User: What surface does this nanobody cover on its target, a response regulator from an unclassified Aquabacterium?

Target sequence, possibly a single domain: MNQAAGIGKILVVDDWRDAAESLAMLLNSAGYETATAYNGAQAVELAKIFQPDTVILDINMPVMDGHQAARELRQTLPDRHLVLVALTALDQGTRPDSLSDFDLYLQKPCDTALLLSLMSHLH

Starting nanobody: QVQLQESGGGLVQAGGSLRLSCAVSGISLEDTFMYWYRQAPGKQRELVAIIQTNGGTYYADSAKGRFTISRDNTKNTVYLQMDNLKPEDTAVYYCNADRDNDKYWGQGTQVTVSS

A model of the two together, with the target as the first chain:
Amino acid sequence: MNQAAGIGKILVVDDWRDAAESLAMLLNSAGYETATAYNGAQAVELAKIFQPDTVILDINMPVMDGHQAARELRQTLPDRHLVLVALTALDQGTRPDSLSDFDLYLQKPCDTALLLSLMSHLH
Amino acid sequence: QVQLQESGGGLVQAGGSLRLSCAVSGISLEDTFMYWYRQAPGKQRELVAIIQTNGGTYYADSAKGRFTISRDNTKNTVYLQMDNLKPEDTAVYYCNADRDNDKYWGQGTQVTVSS
């Protein structure tokens, strides 16, 4: 477990700045290197040099095209084993039926222990 | 109207230093991601450094440990301090801003590093 905690890079993408920063701080306190972006274009550019192992995208927010961002991230980092996690609230609104753009879906509010356990298994 | 103007380029010997400036008008640095890119002759433009809204900084492998991106919000200006310059750093350097998925570019400033 020590090796996984020391090398994990996680990019958090959420158009709500405080939400992105809070989640990134939680993950950083658990030993991961983290970065934040607030839209898909920022996420893609940042990924080129931050080189994350996992990207967590909040897809419930109306302004962010999270599915398009997920596709662009895979194209930008084609040689990496990139894991894309969709973070969603319980919502009666339209949900995509497809899981093809993301590897995992997690519901908000996200259990801290569950999130950290998941990150530990991915790294 | 958003405008970006780079300055500070020039000729420097290998091992030397330069500081680039990017004066920004029409947007606030507190609300934007700012980027430095460079393009050497015959090569594609490549990302060098990012300073994001929260002040976090990120560097391409070729720049780590030698380049520092920073900003002065009161002057609405972004900087790239380049130390221990190498001939392969020779390029036109561009600053770039991202606001609401719109990208804005400066005209670039030439950096030439002689051996």
């Amino acid at each position: 477990m020590n090796q996984a905690a020391g090398i994990g890079k996680i990019l958090v993408v959420d158009d709500w700045r405080d939400a992105a920063e809070s989640l990134a701080m939680l993950l950083n306190s658990a030993g991961y290197e983290t970065a934040t972006a607030y839209n898909g274009a920022q996420a893609v550019e940042l990924a080129k040099i931050f080189q994350p192992d996992t990207v967590i995208l909040d897809i419930n927010m109306p302004v962010m095209d999270g599915h398009q961002a997920a596709r662009e991230l895979r194209q930008t980092l084609p040689d990496r084993h990139l894991v894309l996690v969709a973070l969603t609230a319980l919502d009666q609104g339209t949900r995509p039926d497809s899981l093809s753009d993301f590897d995992l879906y997690l519901q908000k509010p996200c259990d801290t222990a569950l999130l950290l356990s998941l990150m530990s298994h991915l790294h | 109207q958003v405008q970006l103007q780079e300055s500070g380029g020039g000729l420097v010997q290998a091992g030397g230093s330069l500081r680039l400036s990017c004066a920004v008008s029409g947007i606030s640095l507190e609300d934007t991601f700012m980027y430095w890119y460079r393009q050497a002759p015959g090569k594609q433009r490549e990302l060098v450094a990012i300073i994001q809204t929260n002040g976090g900084t990120y560097y391409a492998d070729s720049a780590k440990g030698r380049f520092t991106i920073s900003r002065d919000n009161t002057k609405n200006t972004v900087y790239l301090q380049m130390d221990n310059l190498k001939p392969e750093d020779t390029a036109v350097y561009y600053c770039n801003a991202d606001r609401d998925n719109d990208k804005y570019w400066g005209q670039g400033t030439q950096v030439t590093v002689s051996s």

Model: It covers a strand, the following loop and an adjoining helix, roughly target Ala35 to Phe50, and reaches the edge of another helix. Numbering is sequential along each chain, with no antibody scheme. All structures and binding effects here are computed, not measured.

User: With the starting nanobody as the reference, what does Tyr35→Leu/Ile50→Leu/Asn54→Ser do?

Model: The predicted effect is negative. In the reference, binder Tyr35 rests against target Glu45, Ile50 against target Leu46 and Ile49, and Asn54 hydrogen-bonds to target Glu21. The variant has no reliable placement, and no single edit can be blamed.

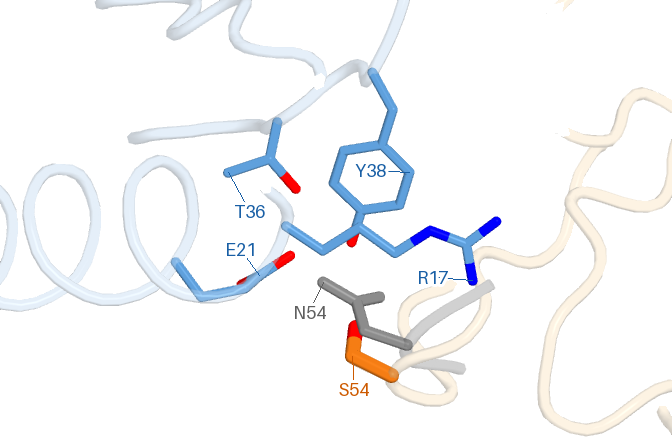
Asn54→Ser near target Arg17, Glu21, Thr36 and Tyr38, with the old side chain gray, the new one orange and target residues blue. These views use one predicted model apiece and draw its polar contacts as dashes; the text counts only contacts that most of the models share.

User: And Phe33→Leu/Thr53→Ile/Tyr58→Trp?

Model: This step is predicted to be strongly deleterious. Binder Phe33 covers target Ala37, Tyr38 and Gln42, Thr53 meets target Tyr38, and Tyr58 lies across target Ala35, Leu46, Ile49 and Phe50. Reshaping these side chains together may spoil the fit, but the new pose is too uncertain to show how.

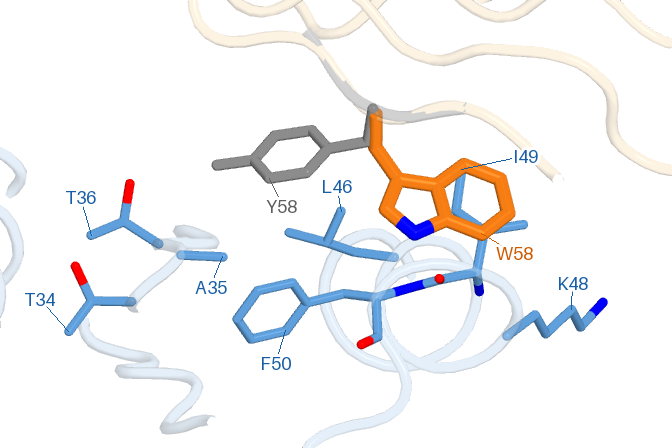
Tyr58→Trp, laid onto the reference pose, near target Ala35, Leu46, Ile49 and Phe50.

User: What about Asn101→Tyr in CDR3?

Model: Its predicted effect is negative. The asparagine only grazes target Asn39 and Ala41, whereas tyrosine presses against them and Met64 and hydrogen-bonds to the Gly40 backbone. Meanwhile, binder Asn54 loses its packing against target Glu21. The local gains leave the outcome unexplained.

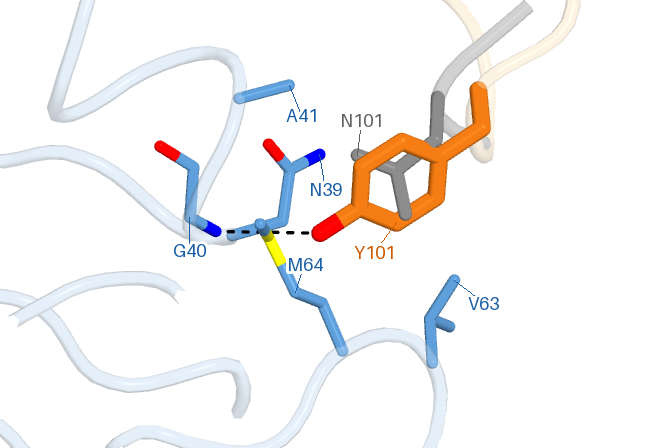
Asn101→Tyr beside target Asn39, Gly40, Ala41 and Met64.

User: How does Phe33→Trp in CDR1 fare?

Model: It is predicted to be beneficial and becomes the reference. Tryptophan keeps target Ala37 and Gln42 and exchanges Tyr38 for Thr36 and Leu46. Its larger ring plausibly bridges strand and helix better. That seems to outweigh losses in CDR2: the Gln52 hydrogen bond to target Thr36, and the packing of Thr53 on target Tyr38 and Asn54 on target Glu21.

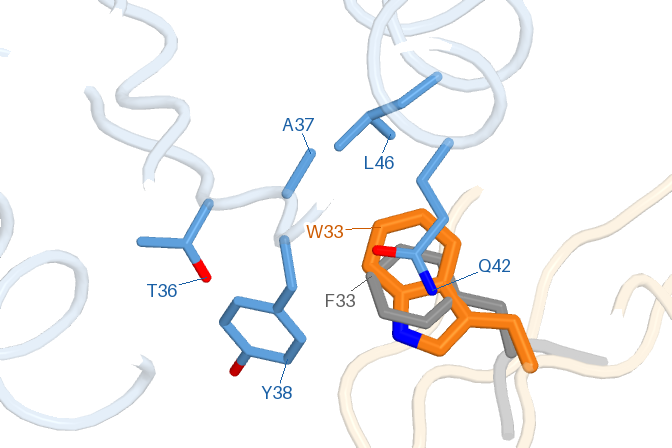
Phe33→Trp among target Thr36, Ala37, Tyr38, Gln42 and Leu46.

User: What does Asn101→Tyr do with Trp33 present?

Model: Here the predicted effect is positive, so Tyr101 joins the reference. Asn101 has no lasting contact in this background, while the ring reaches target Ala41, perhaps burying some nonpolar surface. The same edit can evidently change sign with its context.

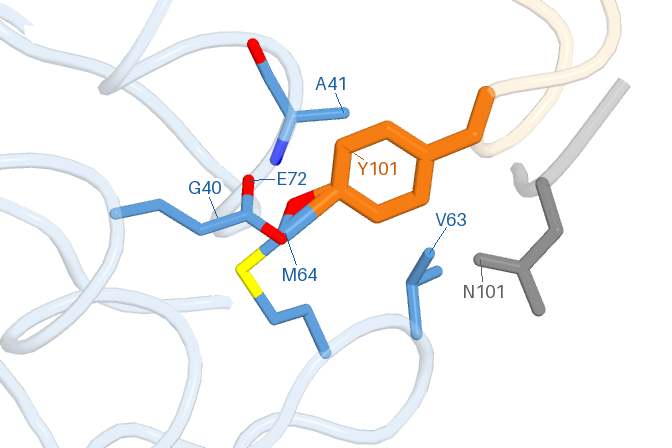
Asn101→Tyr near target Gly40, Ala41 and Met64, with the old binder laid onto the new pose.

User: And Trp33→Ser/Tyr58→Ser/Lys103→Phe?

Model: A large negative effect is predicted. The step removes the rings covering the target's strand and helix, along with the salt bridge from CDR3 Lys103 to target Glu45. No dependable pose emerges, and the losses cannot be separated.

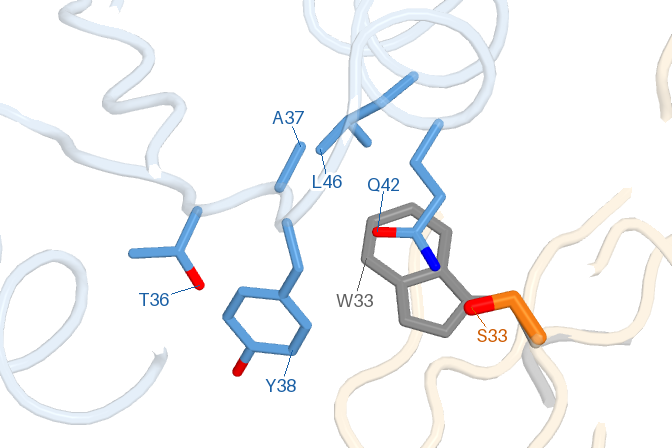
Trp33→Ser, laid onto the reference pose, near target Thr36, Ala37, Gln42 and Leu46.

User: What about Asp98→Asn in CDR3?

Model: It is predicted to be deleterious. Aspartate brushes target Ala41 and Gln42, and asparagine only Ala41. The charge may help hold the loop or accept hydrogen bonds, but such faint contacts explain little.

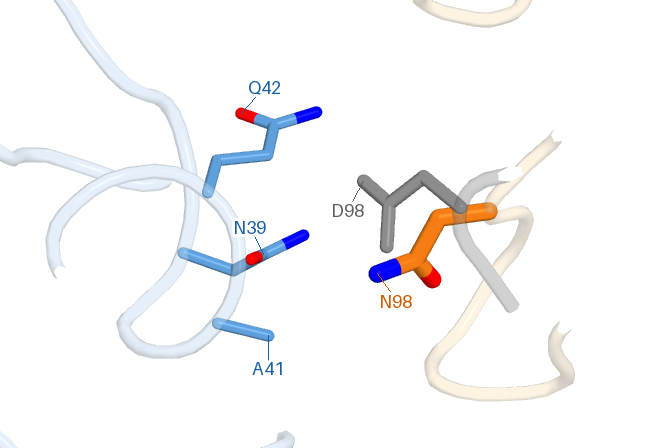
Asp98→Asn near target Asn39, Ala41 and Gln42.

User: And Trp33→Gly?

Model: The predicted effect is strongly negative, with no trustworthy pose. Glycine has nothing to lay against target Thr36, Ala37, Gln42 and Leu46, which suggests that the side chain here anchors the interface.

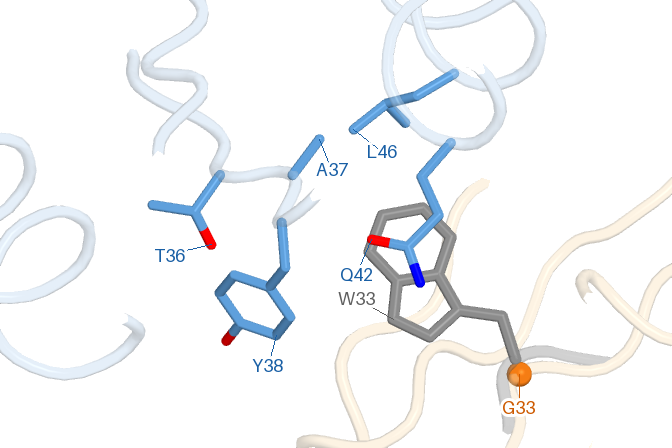
Trp33→Gly, laid onto the reference pose, near target Thr36, Ala37, Gln42 and Leu46.

User: What does Ile50→Val do in CDR2?

Model: This edit is predicted to be deleterious. Isoleucine nestles against target Leu46 and Ile49, while valine, one carbon smaller, only skims Ile49. This hydrophobic patch apparently needs the extra reach.

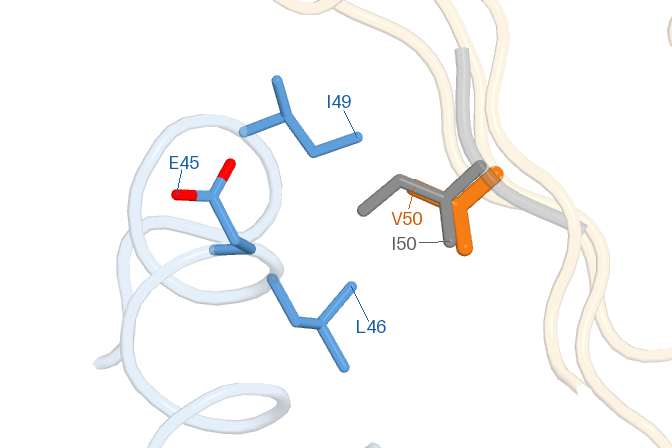
Ile50→Val facing target Glu45, Leu46 and Ile49.

User: And Trp33→Val?

Model: It is predicted to be highly deleterious. Valine meets target Tyr38 but gives up the surface tryptophan covers, and binder Tyr101 loses target Ala41. A small hydrophobic group seems insufficient.

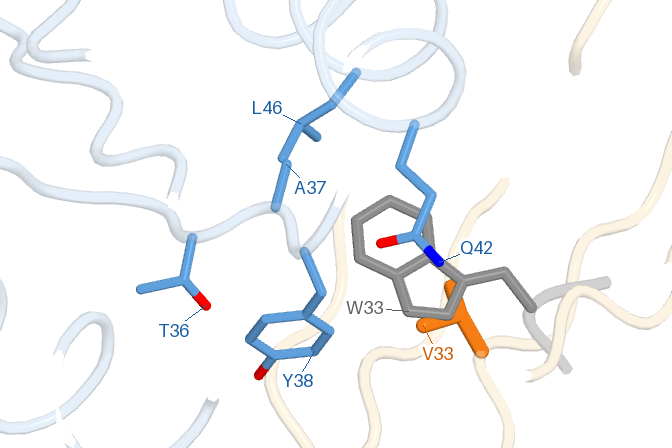
Trp33→Val among target Thr36, Ala37, Tyr38, Gln42 and Leu46.

User: How does Lys103→Ser fare?

Model: The predicted effect is negative. Lysine pairs with target Glu45, while short, uncharged serine makes no stable contact. The lost salt bridge is the likely cost.

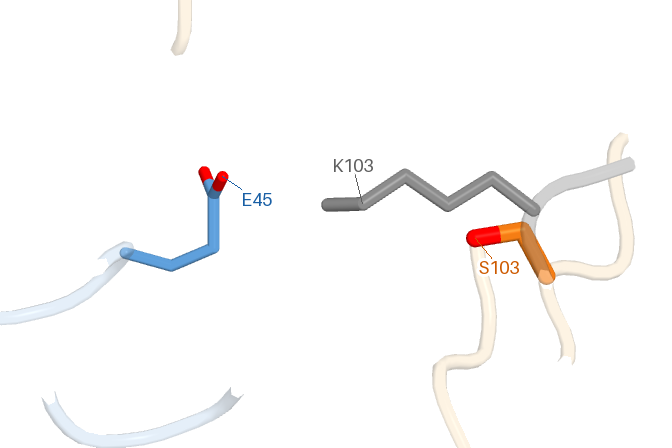
Lys103→Ser opposite target Glu45.

User: And Trp33→Asn?

Model: Its predicted effect is strongly negative, and the binder's position becomes uncertain. A small polar amide probably cannot replace a broad ring against target Ala37 and Leu46.

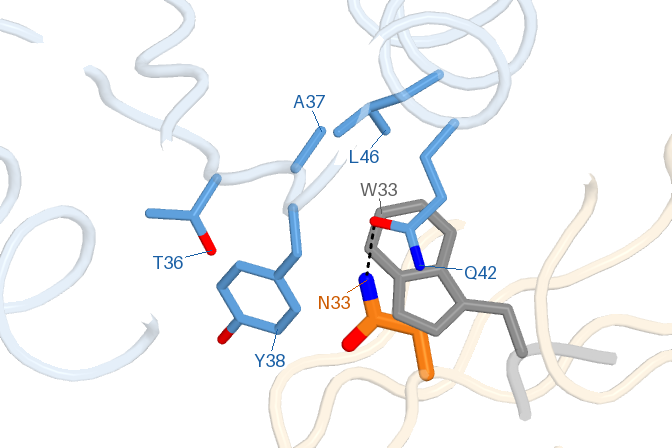
Trp33→Asn, laid onto the reference pose, near target Thr36, Ala37, Gln42 and Leu46.

User: What about Glu30→Ser/Thr53→Asp/Asn54→Ser?

Model: This step is predicted to be beneficial, and all three edits enter the reference. Thr53 only grazes target Arg17 and Tyr38, whereas Asp53 forms a salt bridge with Arg17. Ser54 gives up the hydrogen bond to target Glu21, and binder position 30 makes no lasting contact either way. Binder Trp33 also gains target Tyr38, and framework Leu47 gains target Glu45 and Lys48. The new charge pair is a plausible cause, but no variant isolates it.

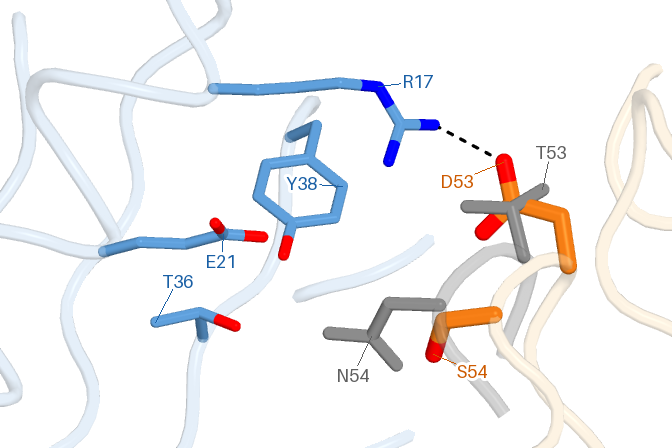
Thr53→Asp/Asn54→Ser near target Arg17, Glu21, Thr36 and Tyr38.

User: And Leu29→Phe/Thr32→Ala/Lys103→Ser?

Model: The step is predicted to be neutral, so the reference stands. None of these positions holds the target before or after, though binder Asp98 loses its hydrogen bond and packing with target Gln42. Lys103 already lacks its salt bridge in this reference, which may be why replacing it now seems tolerable, although the accompanying edits could mask a cost.

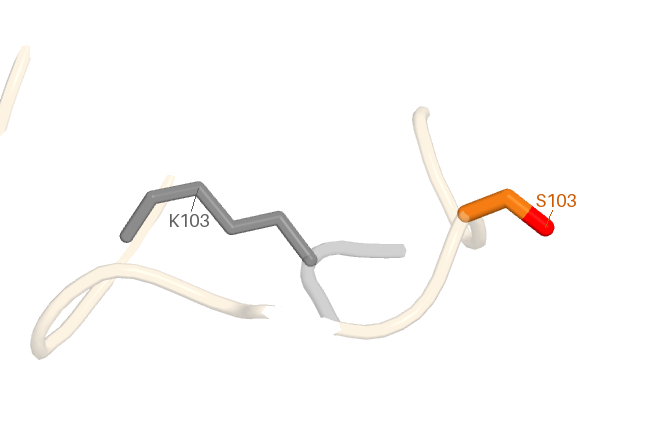
Lys103→Ser, with the old binder laid onto the new pose and no target residue close enough to draw.

User: What does Gly56→Thr do in CDR2?

Model: The predicted effect is neutral. Neither residue engages the target, so the added side chain presumably has little to gain or disturb. The reference keeps glycine.

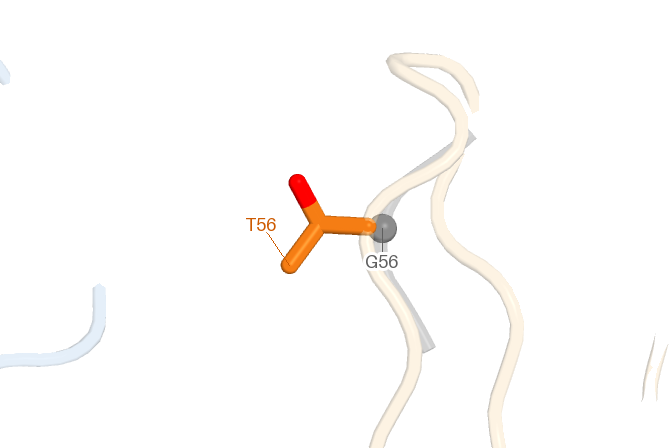
Gly56→Thr, with no target residue close enough to draw.

User: And Tyr59→Arg?

Model: It is predicted to be neutral and is not kept. Both side chains merely brush target Ile49, so this CDR2 position seems peripheral.

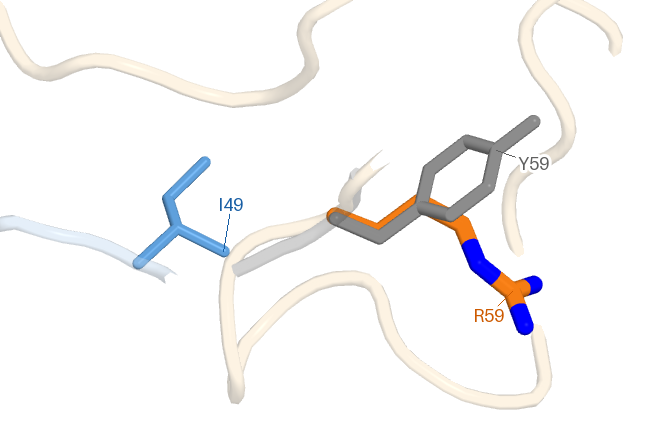
Tyr59→Arg near target Ile49.

User: What about Asp102→Arg in CDR3?

Model: A negative effect is predicted. Neither residue has a lasting target contact, yet binder Asp98 loses its hold on target Gln42, and Leu47 loses target Glu45. The charge reversal may shift the loop, though a similar Asp98 loss accompanies a neutral step, so the explanation is incomplete.

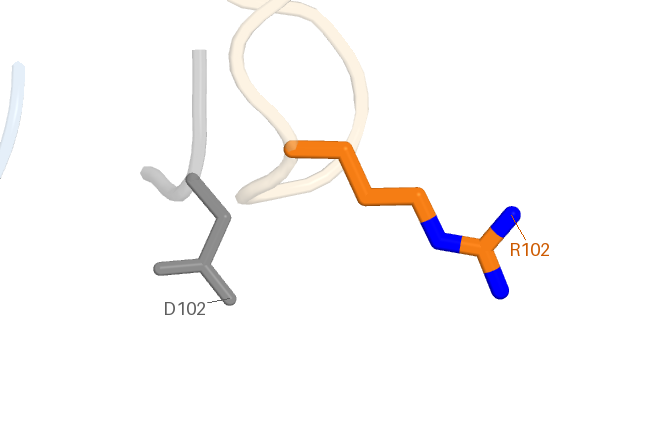
Asp102→Arg, with the old binder laid onto the new pose and no target residue close enough to draw.

User: Which design comes out best, and what does this target want?

Model: The best carries Glu30→Ser/Phe33→Trp/Thr53→Asp/Asn54→Ser/Asn101→Tyr. It is predicted to be far better than the start, with moderate confidence in its interface.

Final sequence: QVQLQESGGGLVQAGGSLRLSCAVSGISLSDTWMYWYRQAPGKQRELVAIIQDSGGTYYADSAKGRFTISRDNTKNTVYLQMDNLKPEDTAVYYCNADRDYDKYWGQGTQVTVSS

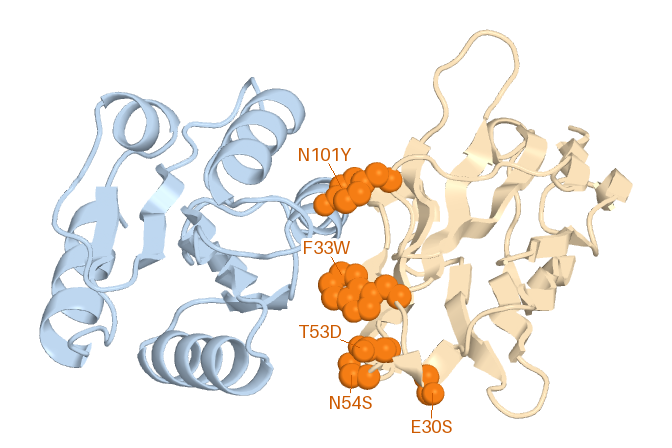
The whole final complex, with the target pale blue, the binder pale orange and side chains that differ from the start as orange spheres.

The predictions favor a large aromatic at binder position 33, with tryptophan covering target Ala37, Tyr38, Gln42 and Leu46. Beside it, binder Ile50 and Tyr58 cover the hydrophobic patch at target Leu46 and Ile49, and Leu47 lies along the same helix. Binder Tyr35 rests on target Glu45 and Tyr37 hydrogen-bonds to it, though these two, Leu47 and Tyr58 are never edited alone.

Around this core, the favored design has Asp53 opposite target Arg17, a pairing introduced only alongside other edits, and Asp98 hydrogen-bonded to target Gln42. Binder Tyr101 is favored only with Trp33 present, and Lys103 appears useful when it reaches target Glu45. The predictions argue against small side chains at binder position 33, shortening Ile50, neutralizing Asp98 and reversing the charge of Asp102.